Mutating a minibinder against a DUF4232 domain-containing protein

The target is a DUF4232 domain-containing protein from an unclassified Rathayibacter.

Target sequence: MIPPSPSPSQTPAAVATACQDAITVSLEAQIGSGRSGYFVLTNAGPQPCPLVGYLEPAAIGSAGAAVTTVDHFDLNDVEDVPVELAPGASAYSWVFWDDSPDTIASCEQRVDAEALEVTIPGASAAKRIETGALPLCDGRGSILHLGPIDSEQRYASKGV

Starting binder sequence: NRRRRRLKAEEAIEELLEILYRLLIEKWRAKRAGNEEGAEEAQAHIKQVTQQIRQIQEAMRRQ

The predicted pose of the binder on its target:
């Protein structure tokens, strides 16, 4: 006699709780710039969702190479300040990359990325953003310079 | 007129953003090279540039 199978086991943190999984992410370029923009995080879920810290982008090339080196900068001391993202609201993370001729010319580990796979802190899986060609240089410089998740888009050239 | 002033402000912010990108890269490279003085100089300029950007943005909102 075999005892009845229990219902699937529930692990509280792994199964039921990641409101961050309902947050969408996109990359919006700065007007007039081909090398900077904002990651825009929008809560498409039904509940307020806390976000804090940095996105974890990985640059994905055509050969499947992944580059995860990122420079973090925090101009407004908000990396430890949670953003409570209401349903339908957005948060922002500033990003730019160094495509200067000197950096490209001295690059020993160039990666021509086609996409970014971005992990939101607390989410169970990364989200893929198709970017078109991004010439990045790993190893000697960062591929991306990234600001923390912020409730404001503080350094846009157009009014927000 | 207001539209012309807004376009000039947006262009000024774009120029300041280009300077800011270079300063952030300079600071990061200085820190990796152990150049503390270079990193401090870049940081001082970063503060000036971010203040200028915020002032222009605030003026655009007030009109």
């Amino acid at each position: 006699m075999i005892p009845p199978s229990p219902s699937p086991s529930q692990t509280p943190a792994a199964v039921a709780t990641a409101c961050q999984d309902a947050i969408t992410v996109s990359l919006e370029a700065q007007i007039g710039s081909g090398r900077s923009g904002y990651f825009v995080l929008t809560n498409a879920g039904p509940q307020p969702c806390p976000l804090v810290g940095y996105l974890e982008p990985a640059a994905i090339g055509s050969a499947g190479a992944a580059v995860t080196t990122v420079d973090h900068f925090d101009l407004n001391d908000v990396e430890d300040v949670p953003v409570e993202l209401a349903p339908g609201a957005s948060a922002y993370s500033w990003v730019f990359w160094d495509d200067s001729p000197d950096t490209i010319a001295s690059c020993e580990q160039r990666v021509d990325a086609e996409a970014l796979e971005v992990t939101i802190p607390g989410a169970s899986a990364a989200k893929r953003i198709e970017t078109g060609a991004l010439p990045l240089c790993d190893g000697r410089g960062s591929i991306l310079h990234l600001g923390p998740i912020d409730s404001e888009q503080r350094y846009a050239s157009k009014g927000v | 007129n207001r539209r012309r002033r807004r376009l000039k402000a947006e262009e000024a912010i774009e120029e300041l953003l280009e300077i800011l990108y270079r300063l952030l890269i300079e600071k990061w490279r200085a820190k990796r090279a152990g150049n503390e003085e270079g990193a401090e100089e870049a940081q001082a300029h970063i503060k000036q540039v971010t203040q200028q950007i915020r002032q222009i943005q605030e003026a655009m909102r007030r009109q």

All structures and binding outcomes here are predictions from modeled interfaces, not measurements.

Candidate 1. The binder receives I25V and A30N in helix 1 and Q48G in helix 2. I25 rests against target F96, D98 and H145, while the other two have no lasting contact. Predicted binding is essentially unchanged, so the starting design remains the running best. The shorter V25 reaches only F96, which suggests that isoleucine's extra reach adds little.

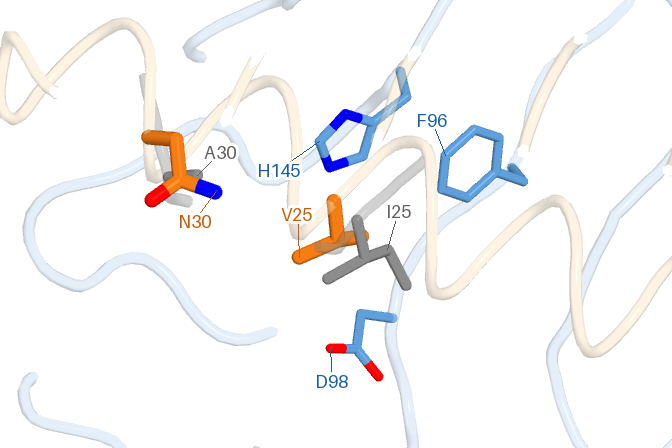
I25V and A30N with target F96, D98 and H145; in all close-ups, old side chains are gray, new ones orange and target residues blue. Here and below, any dashes link polar atoms that lie close in one sampled model; the discussion ignores those that don't recur across predictions.

Candidate 2. L20I changes a helix 1 leucine that leans on target W94. The candidate scores below the running best and is dropped. I20 has no stable contact, and although the binder gains contacts with target L75 and H145, its E10, I13 and L17 lose theirs with K158, S157 and W94. The two side chains are isomers, so shape is the likely cause.

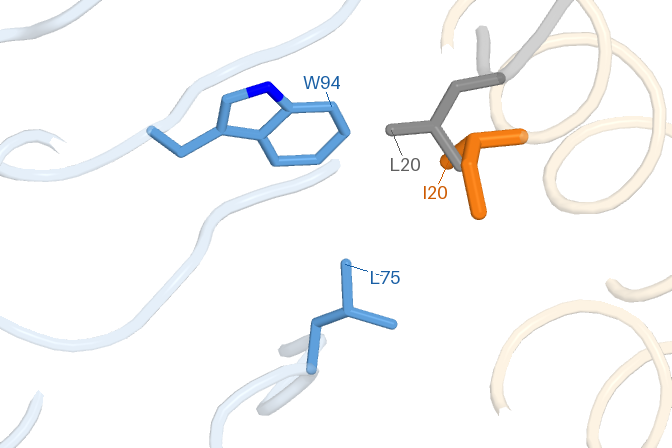
L20I with target L75 and W94.

Candidate 3. E10T, E14Q and L17R all lie in helix 1, where E10 touches target K158, E14 touches S157, and L17 sits against W94 and Y155. Predicted binding is reduced. T10 moves to S157, and Q14 only grazes the target. R17 meets Q30 and Y155, hydrogen-bonding to the latter's backbone, but leaves W94. Binder Q57 also loses its backbone hydrogen bonds. A charge may suit this aromatic patch poorly, though the mutations cannot be separated.

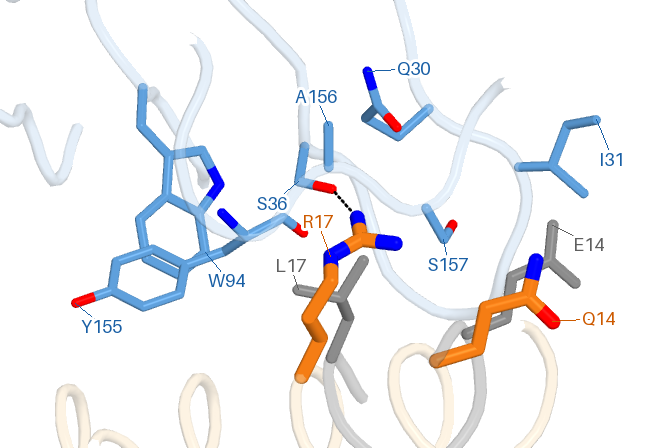
L17R and E14Q with target Q30, I31, W94, Y155 and S157.

Candidate 4. Helix 1 takes L20K, R29M and R32K. L20 contacts target W94, R29 forms a salt bridge with D98 and a hydrogen bond with T103, and R32 skims G139 and R140. The result scores far below the running best, with no reliable placement on the target. Burying a lysine beside W94 and removing the salt bridge are both plausible costs.

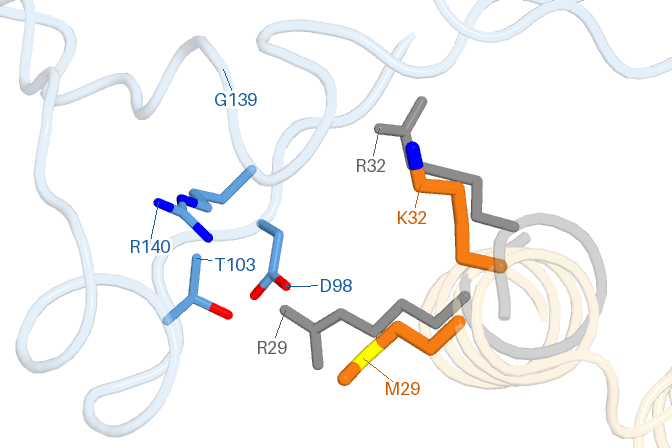
R32K and R29M, overlaid on the earlier design's pose, with target D98, T103, G139 and R140.

Candidate 5. Y21D in helix 1 joins I46V and Q57W in helix 2. Y21 hydrogen-bonds to target S36 and lies against W94 and F96, I46 brushes L75, and Q57 hydrogen-bonds to the backbone of R154 and A156. Predicted binding is sharply reduced, and the modeled arrangement is too uncertain to read. Aspartate cannot cover aromatic rings as tyrosine does, and tryptophan lacks glutamine's amide, so either could be responsible.

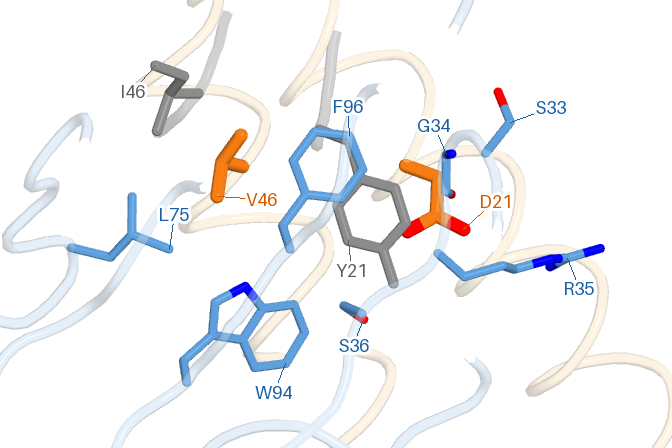
Y21D and I46V with target S36, L75, W94 and F96.

Candidate 6. M60T replaces a methionine near the end of helix 2 that has no regular partner on the target. Predicted binding is about the same, and the running best stays. T60 touches target V160, and binder R54 gains a hydrogen bond to the backbone of target R154, apparently without net benefit.

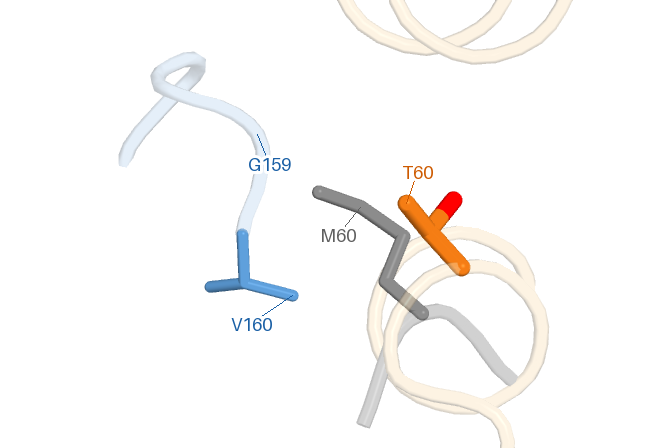
M60T with target G159 and V160.

Candidate 7. I25E puts an acid in helix 1 where isoleucine contacts target F96, D98 and H145. It scores roughly level with the running best and is not kept. E25 hydrogen-bonds to H145 but sits near the negative D98, and binder L17 loses Y155. The new bond may offset these costs.

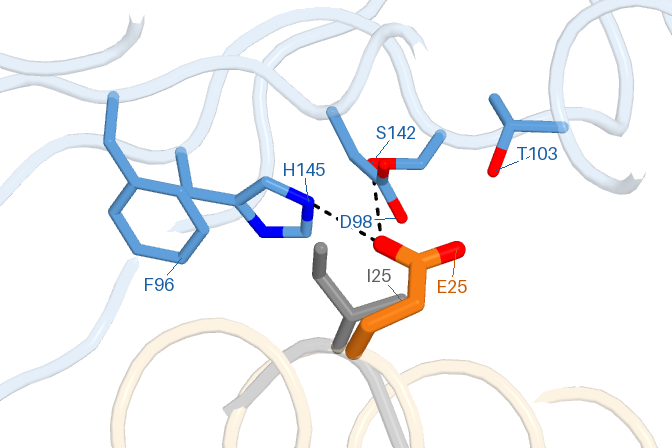
I25E with target F96, D98 and H145.

Candidate 8. E14D, E18D and I25V each shorten a helix 1 side chain. E14 touches target S157, E18 forms a salt bridge with R35, and I25 meets F96, D98 and H145. Predicted binding is virtually unchanged, and the running best stands. D14 hydrogen-bonds to S157, V25 keeps H145, and D18 loses steady contact. The R35 salt bridge seems dispensable, unless the new hydrogen bond compensates.

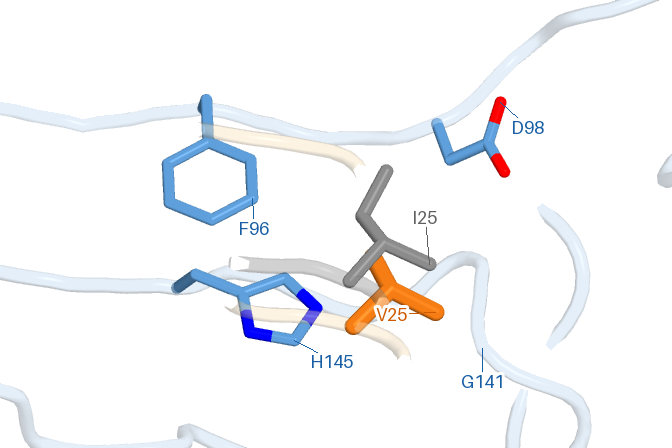
I25V with target F96, D98 and H145.

Candidate 9. E10K, E18Q and L24D alter the charge along helix 1. E10 lies by target K158, E18 pairs with R35, and L24 nestles among F73, W94 and F96. Predicted binding is greatly reduced, and no trustworthy complex emerges. L24D is a likely culprit, since aromatic rings are a poor substitute for water around a carboxylate, but K10 could also repel K158.

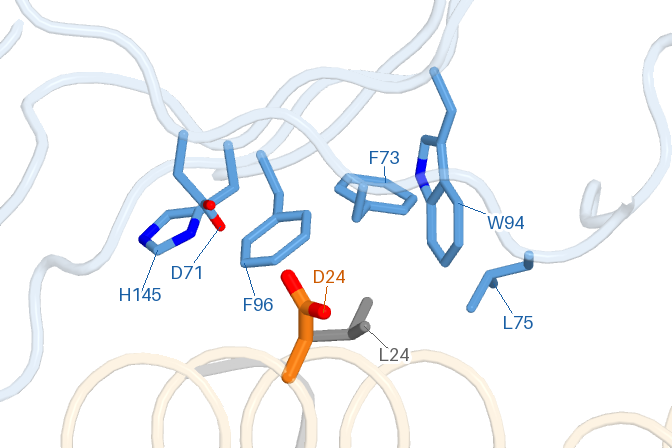
L24D, overlaid on the earlier design's pose, with target F73, W94 and F96.

Candidate 10. Helix 2 receives R54F, Q57Y and M60Q. R54 lightly touches target N76 and Y155, Q57 hydrogen-bonds to the backbone of R154 and A156, and M60 has no consistent contact. The candidate scores far below the running best and cannot be placed with confidence. As in candidate 5, a bulky ring replaces Q57 and may fit the loop backbone poorly, but neither candidate isolates that change.

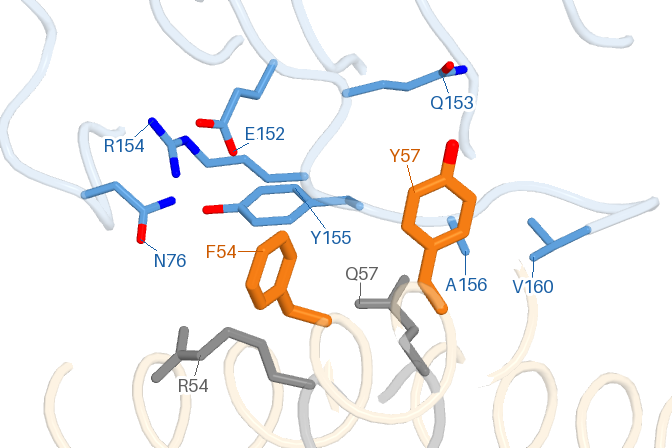
Q57Y and R54F with target N76, R154, Y155 and A156.

Candidate 11. Y21D, I25Y and R32V fall on helix 1. Y21 engages target S36, W94 and F96, I25 adjoins F96, D98 and H145, and R32 grazes G139 and R140. Predicted binding is much reduced, with no dependable binding geometry. Sharing Y21D with candidate 5 points toward the lost ring, although the other mutations may contribute.

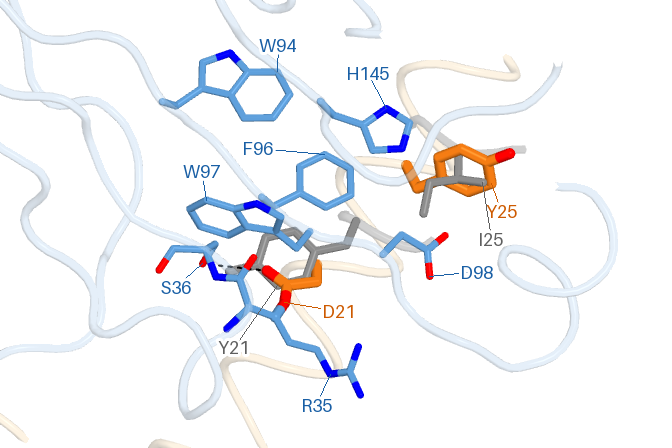
Y21D and I25Y with target S36, W94, F96, D98 and H145.

Candidate 12. L17I swaps the helix 1 leucine against target W94 and Y155 for its isomer. Predicted binding is improved, and this becomes the running best. I17 contacts Y155 and A156, while binder L20 gains L75 and Y155, and L24 gains L75. Branching closer to the backbone probably lets the neighboring leucines settle more fully onto the hydrophobic surface.

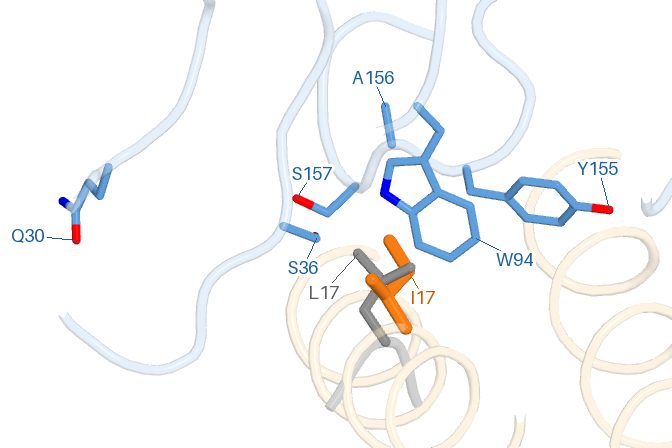
L17I with target W94, Y155 and A156.

Candidate 13. Y21D and I25D in helix 1 come with M60N in helix 2. In the running best, Y21 covers target S36, W94 and F96, I25 meets F96, D98 and H145, and M60 touches V160. This scores far below it, and the binder's position is unresolved. Positions 25 and 60 have each tolerated a polar residue, so suspicion again falls on Y21D, perhaps worsened by adding two acids near D98.

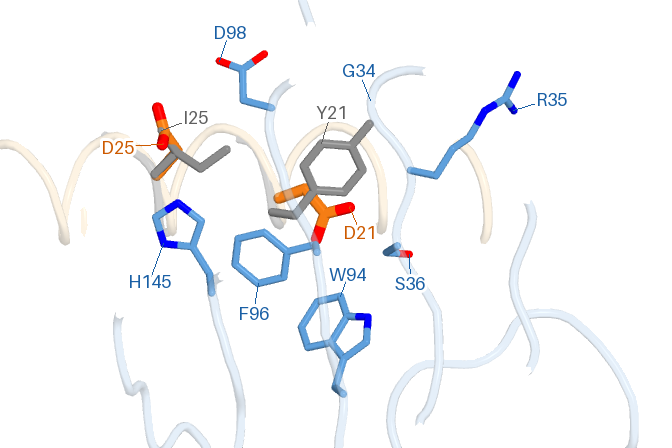
Y21D and I25D, overlaid on the earlier design's pose, with target S36, W94, F96, D98 and H145.

Candidate 14. L20V in helix 1 accompanies T50V and Q51A in helix 2. L20 contacts target L75, W94 and Y155, T50 touches Y155, and Q51 has no persistent contact. The candidate scores above the running best and replaces it, keeping L17I. V20 sits on W94 and F96, and V50 spans L75, W94 and Y155. Binder I17 trades Y155 and A156 for F96, while Y21 leaves S36 and hydrogen-bonds to D99. Exchanging threonine's hydroxyl for a methyl plausibly suits this nonpolar patch, and the smaller V20 may make room, but no single mutation can be credited.

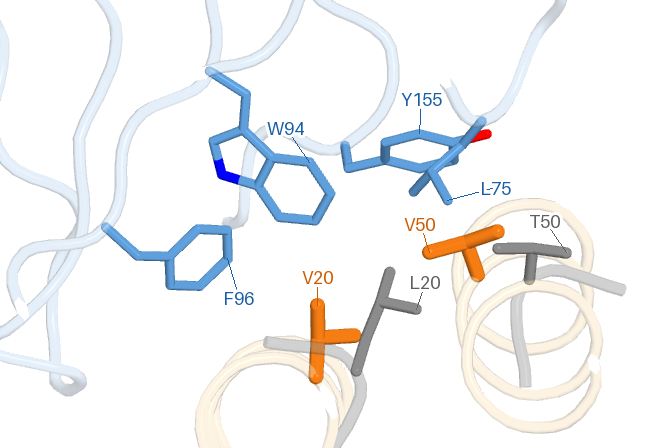
L20V and T50V with target L75, W94, F96 and Y155.

Candidate 15. E14A in helix 1 is combined with M60P and R61A in helix 2. E14 now lies against target I31 and G32, M60 skims G159 and V160, and R61 touches V160. Predicted binding is strongly reduced. None of the new residues holds a contact, and the binder shifts, pulling I17 and V20 off F96 even as I25 gains it. Shorter side chains may release both ends, and proline could disrupt the helix.

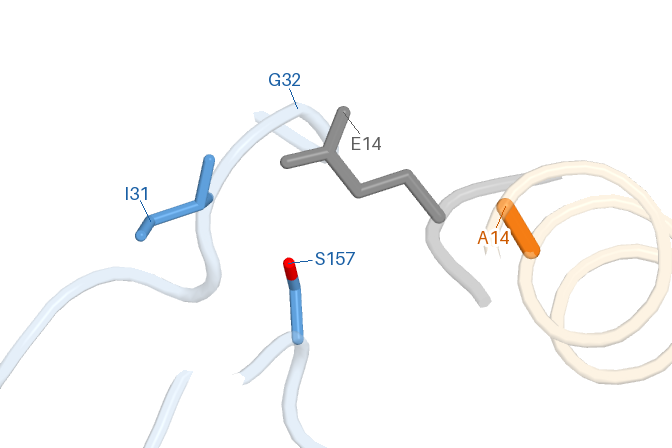
E14A with target I31, G32 and S157.

Candidate 16. I17T changes helix 1, and Q43F and R54K change helix 2. I17 rests on target W94 and F96, and Q43 brushes D74 and L75. R54 forms a salt bridge with E152, hydrogen-bonds to the backbone of target R154 and contacts Y155. The candidate scores far below the running best. The binder moves, with T17 on Y155, F43 on L75 and K54 only grazing L75 and N76. A more polar residue at 17 and the loss of arginine's network probably outweigh the new ring contact.

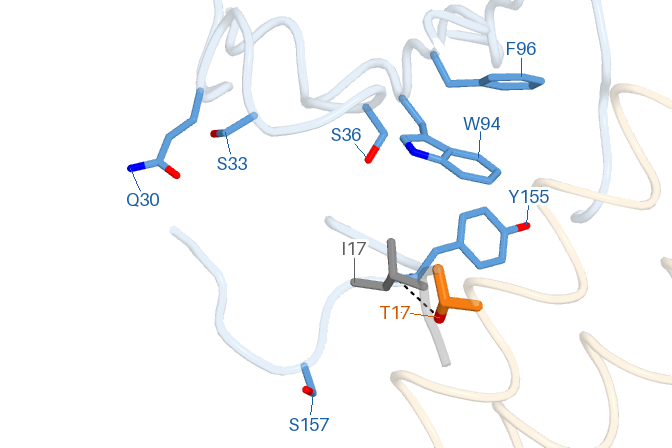
I17T with target W94, F96 and Y155.

Candidate 17. E14F places a ring where the helix 1 glutamate meets target I31 and G32. Predicted binding is greatly reduced. F14 keeps only G32, and the binder repositions: Y21 regains S36 and W94, but I13 loses S157, I17 loses F96 and V20 loses W94. The rigid ring probably fits this loop poorly and displaces the helix.

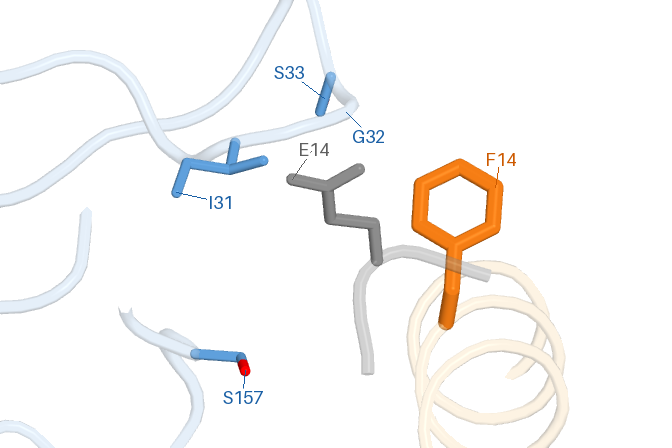
E14F with target I31, G32 and S157.

Candidate 18. R32Y replaces a helix 1 arginine that now has no sustained target contact. It scores far below the running best. Y32 touches target R140, while binder R29 loses its salt bridge with D102. That loss may matter, but the contacts do not fully explain so large a drop.

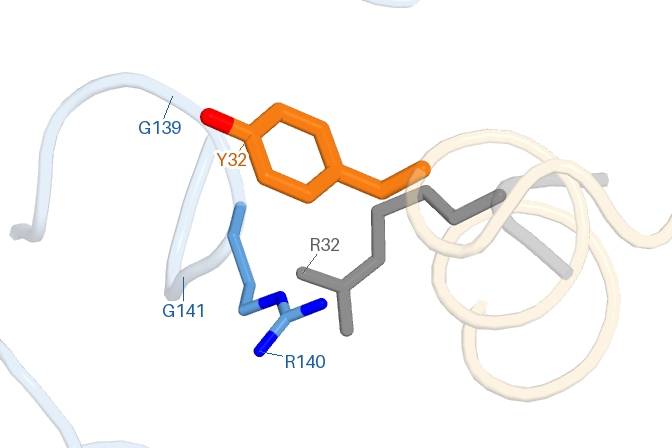
R32Y with target G139, R140 and G141.

The overall best is candidate 14, carrying L17I, L20V, T50V and Q51A. Its modeled interface is confident, and its predicted binding is greatly improved over the start.

Final binder sequence: NRRRRRLKAEEAIEELIEIVYRLLIEKWRAKRAGNEEGAEEAQAHIKQVVAQIRQIQEAMRRQ

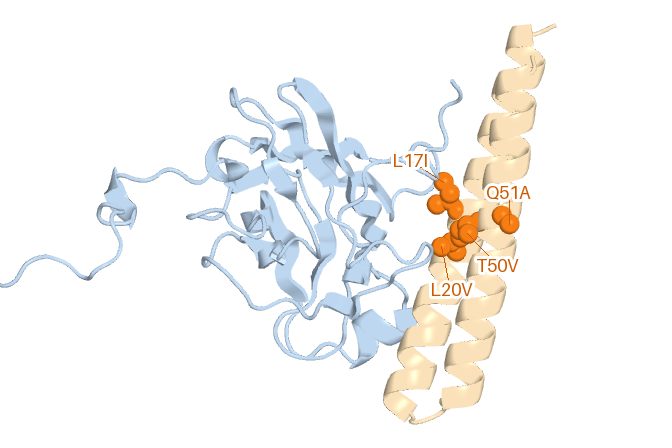
The final complex, with the target pale blue, the binder pale orange and side chains that differ from the start as orange spheres.

The predictions favor closely fitting hydrophobic side chains over the target's F73, L75, W94, F96 and Y155. Binder I17, V20, L24 and V50 supply them, alongside the Y21 ring, which also hydrogen-bonds to R35, D99 and S100. Shape matters: isoleucine in place of leucine helps at 17 and hurts at 20.

Around this core, the favored design uses polar side chains with reach. Binder R29 pairs with target D102, K31 with D71 and R54 with E152, while Q57 hydrogen-bonds to the backbone of R154 and A156. Positions 25 and 60 tolerate some substitutions without gain.

The predictions argue against phenylalanine at 14 and tyrosine at 32. On evidence from combined mutations only, they also disfavor charges at 17, 20, 21 or 24 and large rings at 57.